# Mutating a minibinder against a bacterial HNH domain-containing protein

Target, a bacterial HNH domain-containing protein (possibly one domain of it): MLTIHRDIVDYWASHQDECGLSVDWAEAEKLCWRCAHKRLLQRCHIVPRALGGTEDPCNLVLLCAQCHSEAPNVNDAEFMWEWLRAHAVPFYGTYWQLRGIREYELMYGEKPFIGIENPEEALEKCREIGMGIMRKTSTHWGQGKLNPATWAWVYRQVDQELRNGA

Starting binder and first template: DEEIEELEEEIMSMLDEREGLSYMRIIKAMFKSQMKEMRGSDDTEGKKEFLRLVIRFIKEMAKDDQ

The predicted pose of the binder on its target:
Amino acid sequence: MLTIHRDIVDYWASHQDECGLSVDWAEAEKLCWRCAHKRLLQRCHIVPRALGGTEDPCNLVLLCAQCHSEAPNVNDAEFMWEWLRAHAVPFYGTYWQLRGIREYELMYGEKPFIGIENPEEALEKCREIGMGIMRKTSTHWGQGKLNPATWAWVYRQVDQELRNGA
Amino acid sequence: DEEIEELEEEIMSMLDEREGLSYMRIIKAMFKSQMKEMRGSDDTEGKKEFLRLVIRFIKEMAKDDQ
Repeated sequence: MLTIHRDIVDYWASHQDECGLSVDWAEAEKLCWRCAHKRLLQRCHIVPRALGGTEDPCNLVLLCAQCHSEAPNVNDAEFMWEWLRAHAVPFYGTYWQLRGIREYELMYGEKPFIGIENPEEALEKCREIGMGIMRKTSTHWGQGKLNPATWAWVYRQVDQELRNGA
Repeated sequence: DEEIEELEEEIMSMLDEREGLSYMRIIKAMFKSQMKEMRGSDDTEGKKEFLRLVIRFIKEMAKDDQ
């Protein structure tokens, strides 16, 4: 039985430390895991099946046709992961920061940062907290970018700080 | 690229129109920071796709505020 896209998403959403990719898990069936473009996604083997790769979710990621066609075709899982992580999608982290605002609203029924005077200061505080989180999770394949749910948490912390200091 | 400039201007116009909303000012700060980084990229199609996603996002957020 073939591993379906949902199985692959569910596996890596529960193994984010090992994955090390900056994937928006809420959109992971729609956005390419390498380029973040909204396209039809294909199952891409970390180690190609022809070279002994399995159908297990741990050997699969979701890429658009273009990224999949550019993927390494070698029996070297570590190189494949290096290639995936090194070709960070430009601007993907910023889009996730934006989606974090939507995530916050879904959770709390209101937008974050109501009534702030200095948006640059609020953003800088968010970045400081975000860097702290990345340091705590850096026991795997280097820096990942924070997903929207984590950014929503960051926004909550800063919003509460600003409200208490008002 | 002229299309990139047009998309960036559309985003700034949408954000400036909504500057009374605190969270839109945060989005504006994020977007302005991102525009600086985009100048260093030669991924023209990635820039356009990102900018179109931002436009859609702002429209979706603004719909909830009406």

All structures and binding changes here were predicted by computer, not measured at the bench.

## I26E + D65E

Evaluated I26E + D65E. Predicted verdict: a large loss. In the template, binder Ile26 on helix 2 lay against target Phe113, Ile116 and Pro119, while Asp65 on helix 3 formed a salt bridge with target Lys111. The variant could not be placed reliably. A charge in that nonpolar patch seemed the likelier cause, but the mutations were not separated.

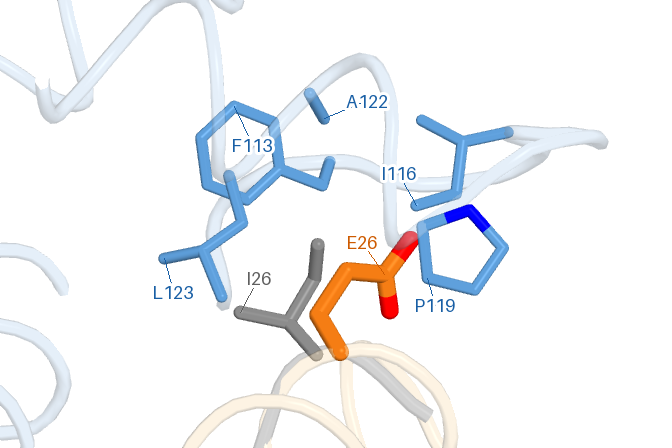
I26E overlaid on the template's pose near target Phe113, Ile116 and Pro119, with the old side chain gray, the new one orange and target residues blue. Here and below, any dashes link polar atoms that lie close in one sampled model; the text goes by what most predictions agree on, which may be fewer bonds.

## Q34V

Carrying Q34V, the modelled complex appeared far less stable than the template's. Binder Gln34, on helix 2, had touched target Phe91 and Thr94 and hydrogen-bonded to the latter. Valine's side chain cannot make that bond, which may have mattered in this template, though no dependable pose emerged to confirm it.

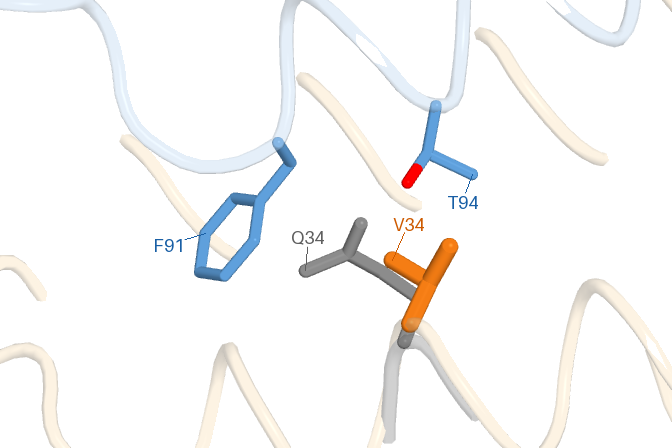
Q34V overlaid on the template's pose, beside target Phe91 and Thr94.

## I27W

Honestly, the I27W mutant looked like a long step backward in the prediction. Binder Ile27, on helix 2, had nestled against target Leu98 and Ile101. With tryptophan the binding mode became uncertain. Both residues are hydrophobic, so the bulk of the indole ring was the probable obstacle.

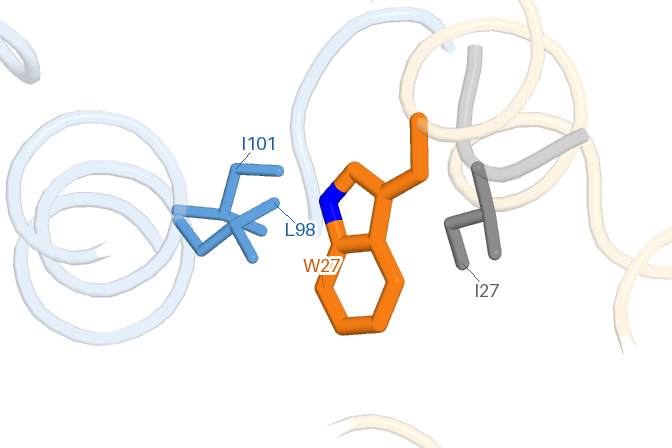
I27W with target Leu98 and Ile101.

## Y23E + A29V

Mutant Y23E + A29V; predicted binding sharply diminished. On binder helix 2, Tyr23 had leaned on target Lys111, and Ala29 had only grazed target Glu120 and Leu123. No trustworthy arrangement was found for the variant. Glutamate might attract a lysine but lacks tyrosine's broad packing surface, a possible explanation that could not be disentangled from A29V.

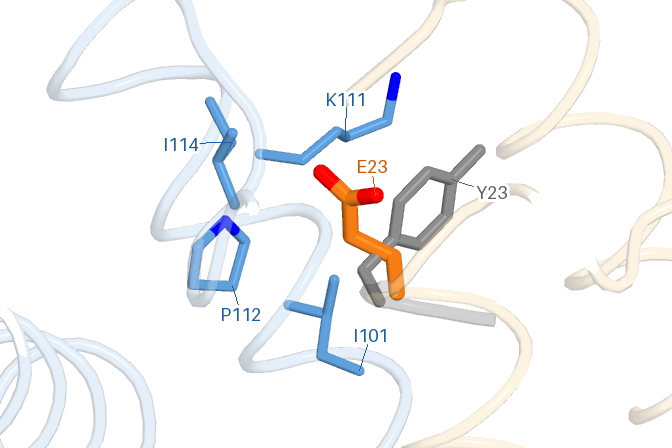
Y23E overlaid on the template's pose, near target Ile101, Lys111 and Pro112.

## R25M

The R25M variant lost much of its predicted affinity. Binder Arg25, on helix 2, had hydrogen-bonded to the backbone of target Ile116 and rested on Pro119. Methionine offers a long nonpolar chain without arginine's hydrogen-bond donors, perhaps explaining why the variant found no convincing position on the target.

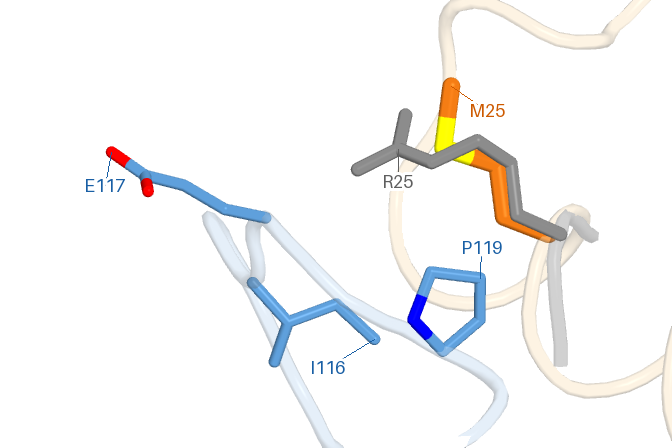
R25M overlaid on the template's pose, with target Ile116, Glu117 and Pro119.

## L53V + D65N

Evaluated L53V + D65N. Predicted verdict: a loss. On binder helix 3, Val53 still met target Tyr95, as leucine had, but neutral Asn65 gave up the salt bridge and only brushed target Lys111. Binder Phe50, Val54 and Met61 also lost their packing against target Tyr95, Leu98 and Arg102, respectively. Either mutation could have loosened this helix's hold.

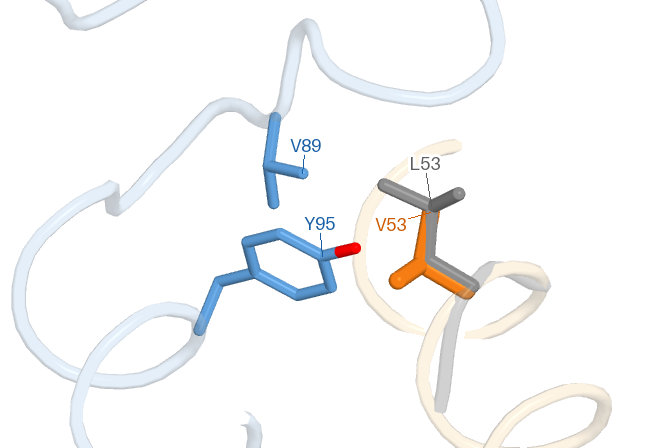
L53V near target Val89 and Tyr95, with the old binder overlaid on the new pose.

## E49I + D64S

With E49I + D64S, the modelled complex appeared more stable than the template's. Both sites lay on binder helix 3. Glu49 had lacked a steady partner, whereas Ile49 reached target Arg85 and Ala86. Binder Asp64 had paired with target Arg102 but sat near the like-charged Glu105; Ser64 instead hydrogen-bonded to target Glu105 and Lys111. Binder Tyr23 also gained a hydrogen bond to target Lys111, and binder Met61 met target Ile101.

Added packing, relief of charge repulsion or both could have helped. This variant became the template.

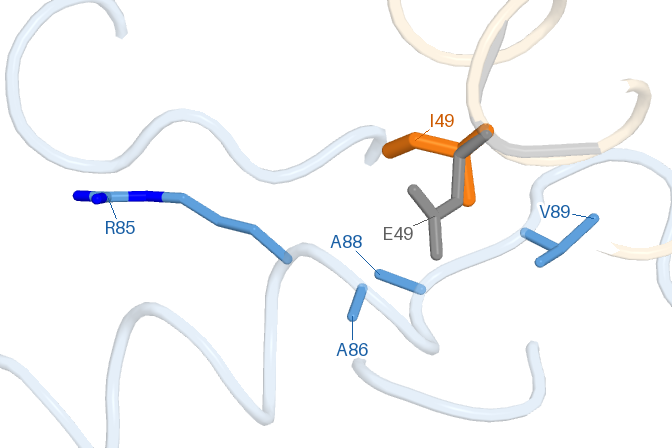
E49I near target Arg85 and Ala86, with the old binder overlaid on the new pose.

## A29L

The A29L mutant honestly looked like an improvement in predicted binding. Binder Ala29 had scarcely reached target Leu123, while leucine settled against Pro119, Glu120 and Leu123. Binder Ser22 lost its packing with target Ile114, and binder Ser33 its hydrogen bond to target Arg127, but covering more surface apparently outweighed both. A29L was carried forward in the template, alongside E49I + D64S.

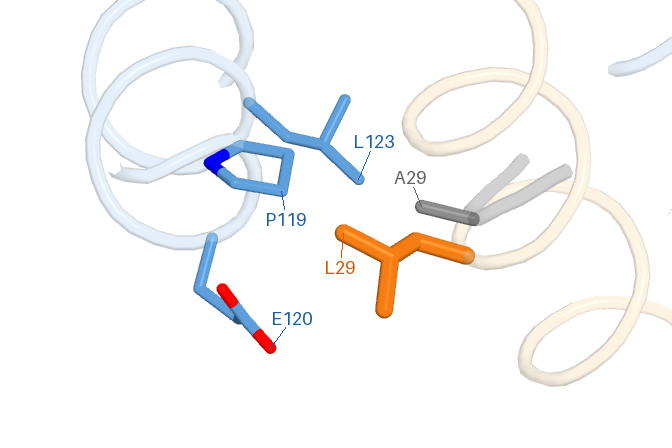
A29L with target Pro119, Glu120 and Leu123.

## Q34V on the updated template

Mutant Q34V; predicted binding preserved. Binder Val34 gave up glutamine's hydrogen bond to target Thr94 but packed against both Thr94 and Phe91, and binder Glu37 also reached that phenylalanine. The same mutation had been very costly in the starting design, so the intervening changes may have made the bond dispensable. The template kept Gln34.

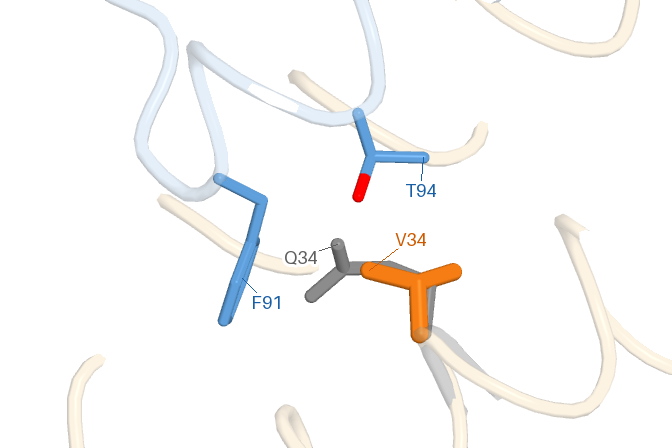
Q34V with target Phe91 and Thr94.

## S33D + Q34V

The S33D + Q34V variant kept its predicted affinity. On binder helix 2, Asp33 turned serine's glancing contact with target Arg127 into a salt bridge, while Val34 again traded the bond to target Thr94 for packing with Phe91. Binder Ile26 shifted from target Phe113 to Ile116. The exchanges brought no net advantage, and neither mutation was adopted.

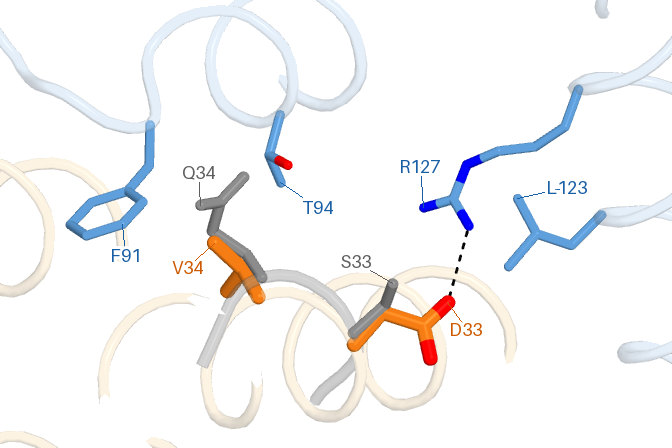
S33D + Q34V with target Phe91, Thr94, Leu123 and Arg127.

## I26W

Evaluated I26W. Predicted verdict: a loss. Binder Ile26 had touched target Phe113 and Pro119; tryptophan spread across Ile101, Phe113, Ala122, Leu123, Cys126 and Tyr155. Binder Tyr23 and Met30 picked up target Ile101 and Thr94, respectively. However, binder Leu29 and Met30 both lost target Leu123, and Met30 also lost Tyr155. The large ring seemed to win its contacts at its neighbours' expense.

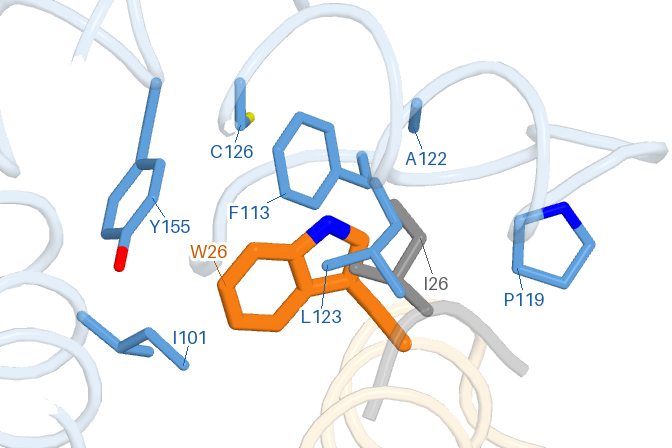
I26W among target Ile101, Phe113, Leu123, Cys126 and Tyr155.

## I26V + K32L

Carrying I26V + K32L, the modelled complex appeared about as stable as the template's. Binder Val26 retained target Phe113 and Pro119, suggesting that a smaller branched side chain sufficed. Position 32 on helix 2 had no lasting partner before or after. Binder Ser22 and Ser33 regained hydrogen bonds to the target's Ile116 backbone and Arg127, respectively, while binder Leu29 lost target Leu123. The template stayed unchanged.

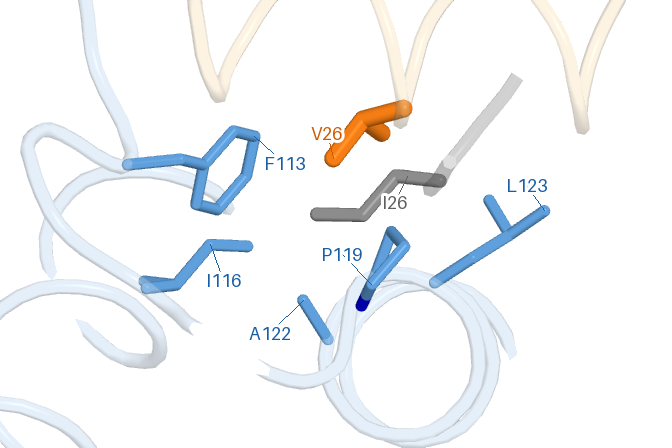
I26V with target Phe113, Ile116 and Pro119.

## S22D + I27Y

Frankly, the S22D + I27Y mutant looked like a major setback in the prediction. Binder Ser22, on helix 2, had hydrogen-bonded to the target backbone at Phe113 and Gly115; aspartate kept only the Gly115 bond and leaned on Ile114. Binder Tyr27 held target Leu98 but lost Ile101.

On helix 3, Met61 lost target Ile101 and its backbone bond to Lys111, and Ser64 lost its bond to target Glu105. A new salt bridge from binder Arg56 to target Glu82 did not compensate. Crowding at position 27 would fit the I27W result, although Asp22 may have contributed.

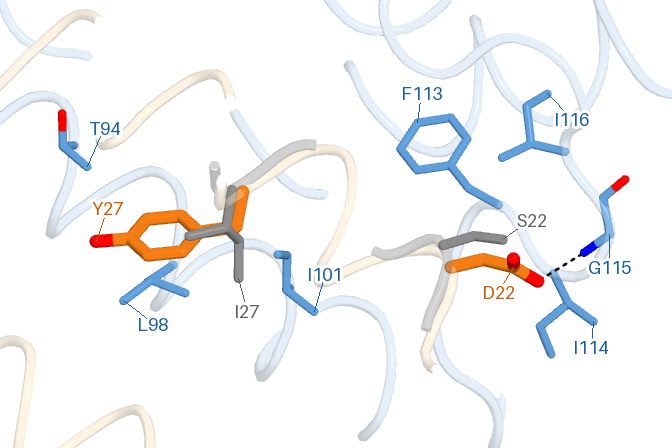
S22D + I27Y with target Leu98, Ile101 and Phe113 through Ile116.

## F57L

Mutant F57L; computed binding maintained. On binder helix 3, leucine kept phenylalanine's contacts with target Leu98 and Arg99 and added Tyr95. Binder Tyr23 gained packing with target Ile101, while binder Met61 lost packing with target Lys111. An aromatic ring seemed unnecessary here, but the template retained Phe57.

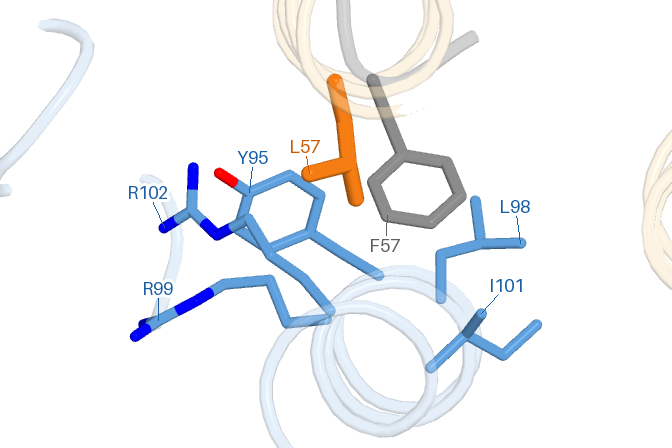
F57L with target Tyr95, Leu98 and Arg99.

## I27E + G46S

The I27E + G46S variant suffered a steep drop in predicted affinity. Binder Ile27 had covered target Leu98 and Ile101, whereas binder Gly46 had merely skimmed the target's Ser22. The variant's placement was unresolved. Burying a carboxylate against hydrophobic side chains was a plausible cause, though G46S was not tested alone.

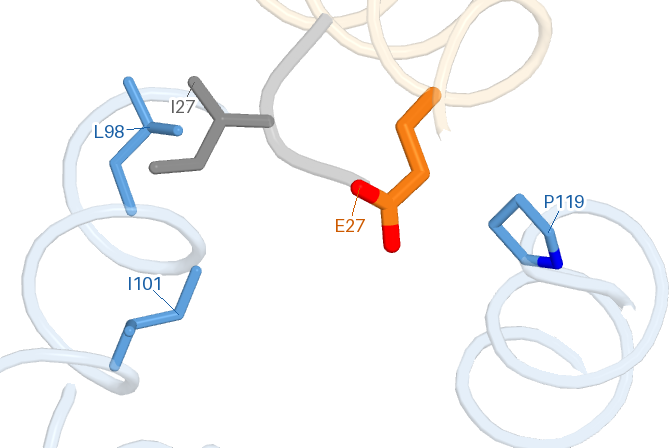
I27E overlaid on the template's pose, near target Leu98, Ile101 and Pro119.

## Q34Y + K47F

Evaluated Q34Y + K47F. Predicted verdict: a heavy loss. Binder Gln34 had packed against and hydrogen-bonded to target Thr94, while Lys47 on helix 3 had no consistent contact in this template. No reliable complex emerged. Since this template had tolerated Val34, tyrosine's bulk or the new Phe47 seemed a likelier cause than the missing bond alone.

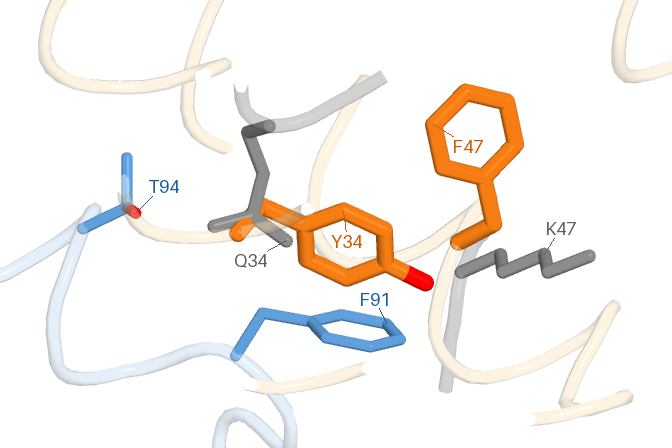
Q34Y + K47F overlaid on the template's pose, beside target Phe91 and Thr94.

## D43N

With D43N, the modelled complex appeared as stable as the template's. Asp43, in a binder loop, had only brushed the target's Ser22, and asparagine made similarly faint contact with target Ser22 and Val23. Charge seemed to matter little at this fringe, and the mutation was not kept.

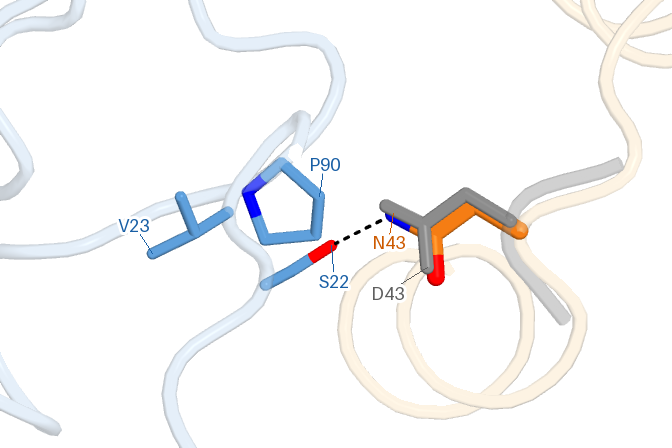
D43N near target Ser22, Val23 and Pro90.

## S33E

Honestly, the S33E mutant looked like a wash in predicted binding. Binder Ser33 had hardly reached target Arg127, whereas glutamate formed a salt bridge with it, as aspartate had earlier. The cost of stripping water from the charges may have cancelled their attraction. Ser33 stayed in the template.

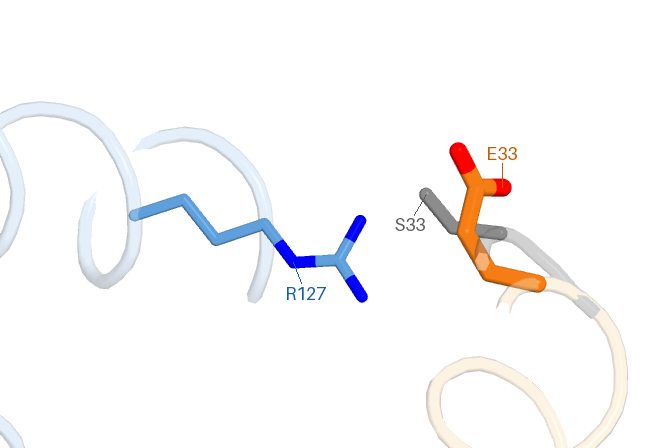
S33E with target Arg127.

## S22G + L29V

The S22G + L29V variant held on to its predicted affinity. Binder Gly22 lost serine's bonds to the target backbone and only grazed Phe113 and Ile116. Binder Val29, like leucine, contacted target Pro119, Glu120 and Leu123. Possibly in compensation, binder Tyr23 gained packing with target Ile101 and Pro112, and binder Ser33 hydrogen-bonded to target Arg127. Neither mutation was carried forward.

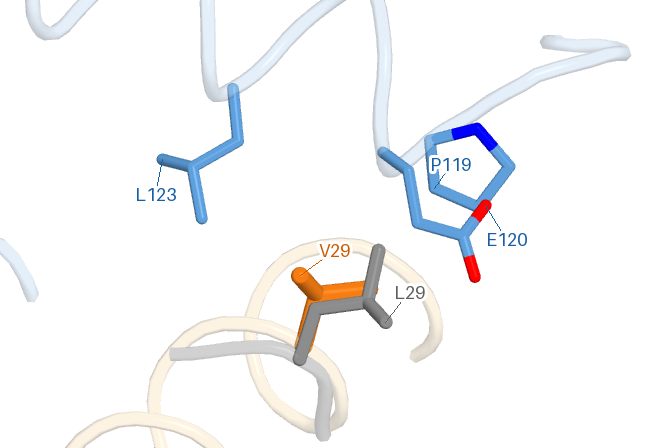
L29V with target Pro119, Glu120 and Leu123.

## The resulting design

The best design combined A29L + E49I + D64S and was predicted to bind far better than the start, with a confidently modelled interface.

Final sequence: DEEIEELEEEIMSMLDEREGLSYMRIIKLMFKSQMKEMRGSDDTEGKKIFLRLVIRFIKEMAKSDQ

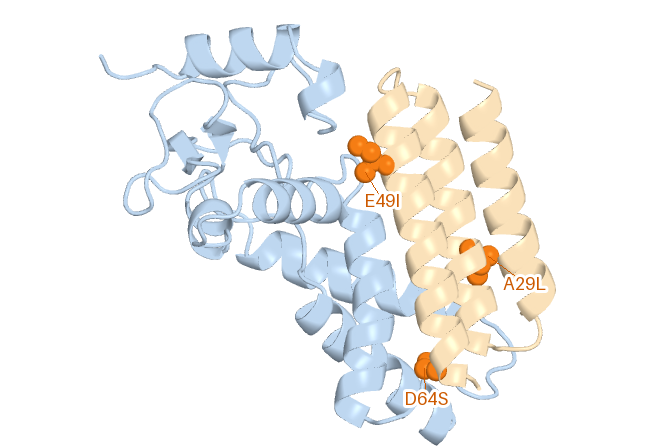
The final complex, with the target pale blue, the binder pale orange and the side chains from A29L + E49I + D64S as orange spheres.

## What this target wanted from a binder

The predictions favored a closely fitted hydrophobic face on binder helix 2. Ile26 met target Phe113 and Pro119, Ile27 met target Leu98 and Ile101, and Met30 met target Gln97, Leu123 and Tyr155. Leucine at position 29 improved on alanine, the only gain traced to a single mutation. Valine was tolerated at 26 and at 29, each within a double mutant. Binder Tyr23 and Arg25 seemed worth keeping, though both were changed only in the starting design, and Tyr23 never alone.

On helix 3, the favored design set nonpolar Phe50, Leu53, Phe57 and Met61 along the target stretch from Thr94 to Arg102, with leucine also acceptable at 57. Binder Ile49 added packing, but its target partners shifted from Arg85 and Ala86 to Leu21 and Ser22 in the final model, leaving its role less certain. Polar residues complemented the target's charges: binder Glu60 paired with Arg99 and Arg102, binder Asp65 with Lys111, and the binder's neutral Ser64 bonded to Glu105 and Lys111.

The predictions disfavored variants with acidic or large aromatic side chains at binder positions 26 and 27. Position 34 accepted valine only in the improved template, and tyrosine there fared badly alongside Phe47. Variants adding a salt bridge to target Arg127 gained nothing overall, so the predictions favored filling spare space with medium-sized hydrophobic side chains that left the central packing intact.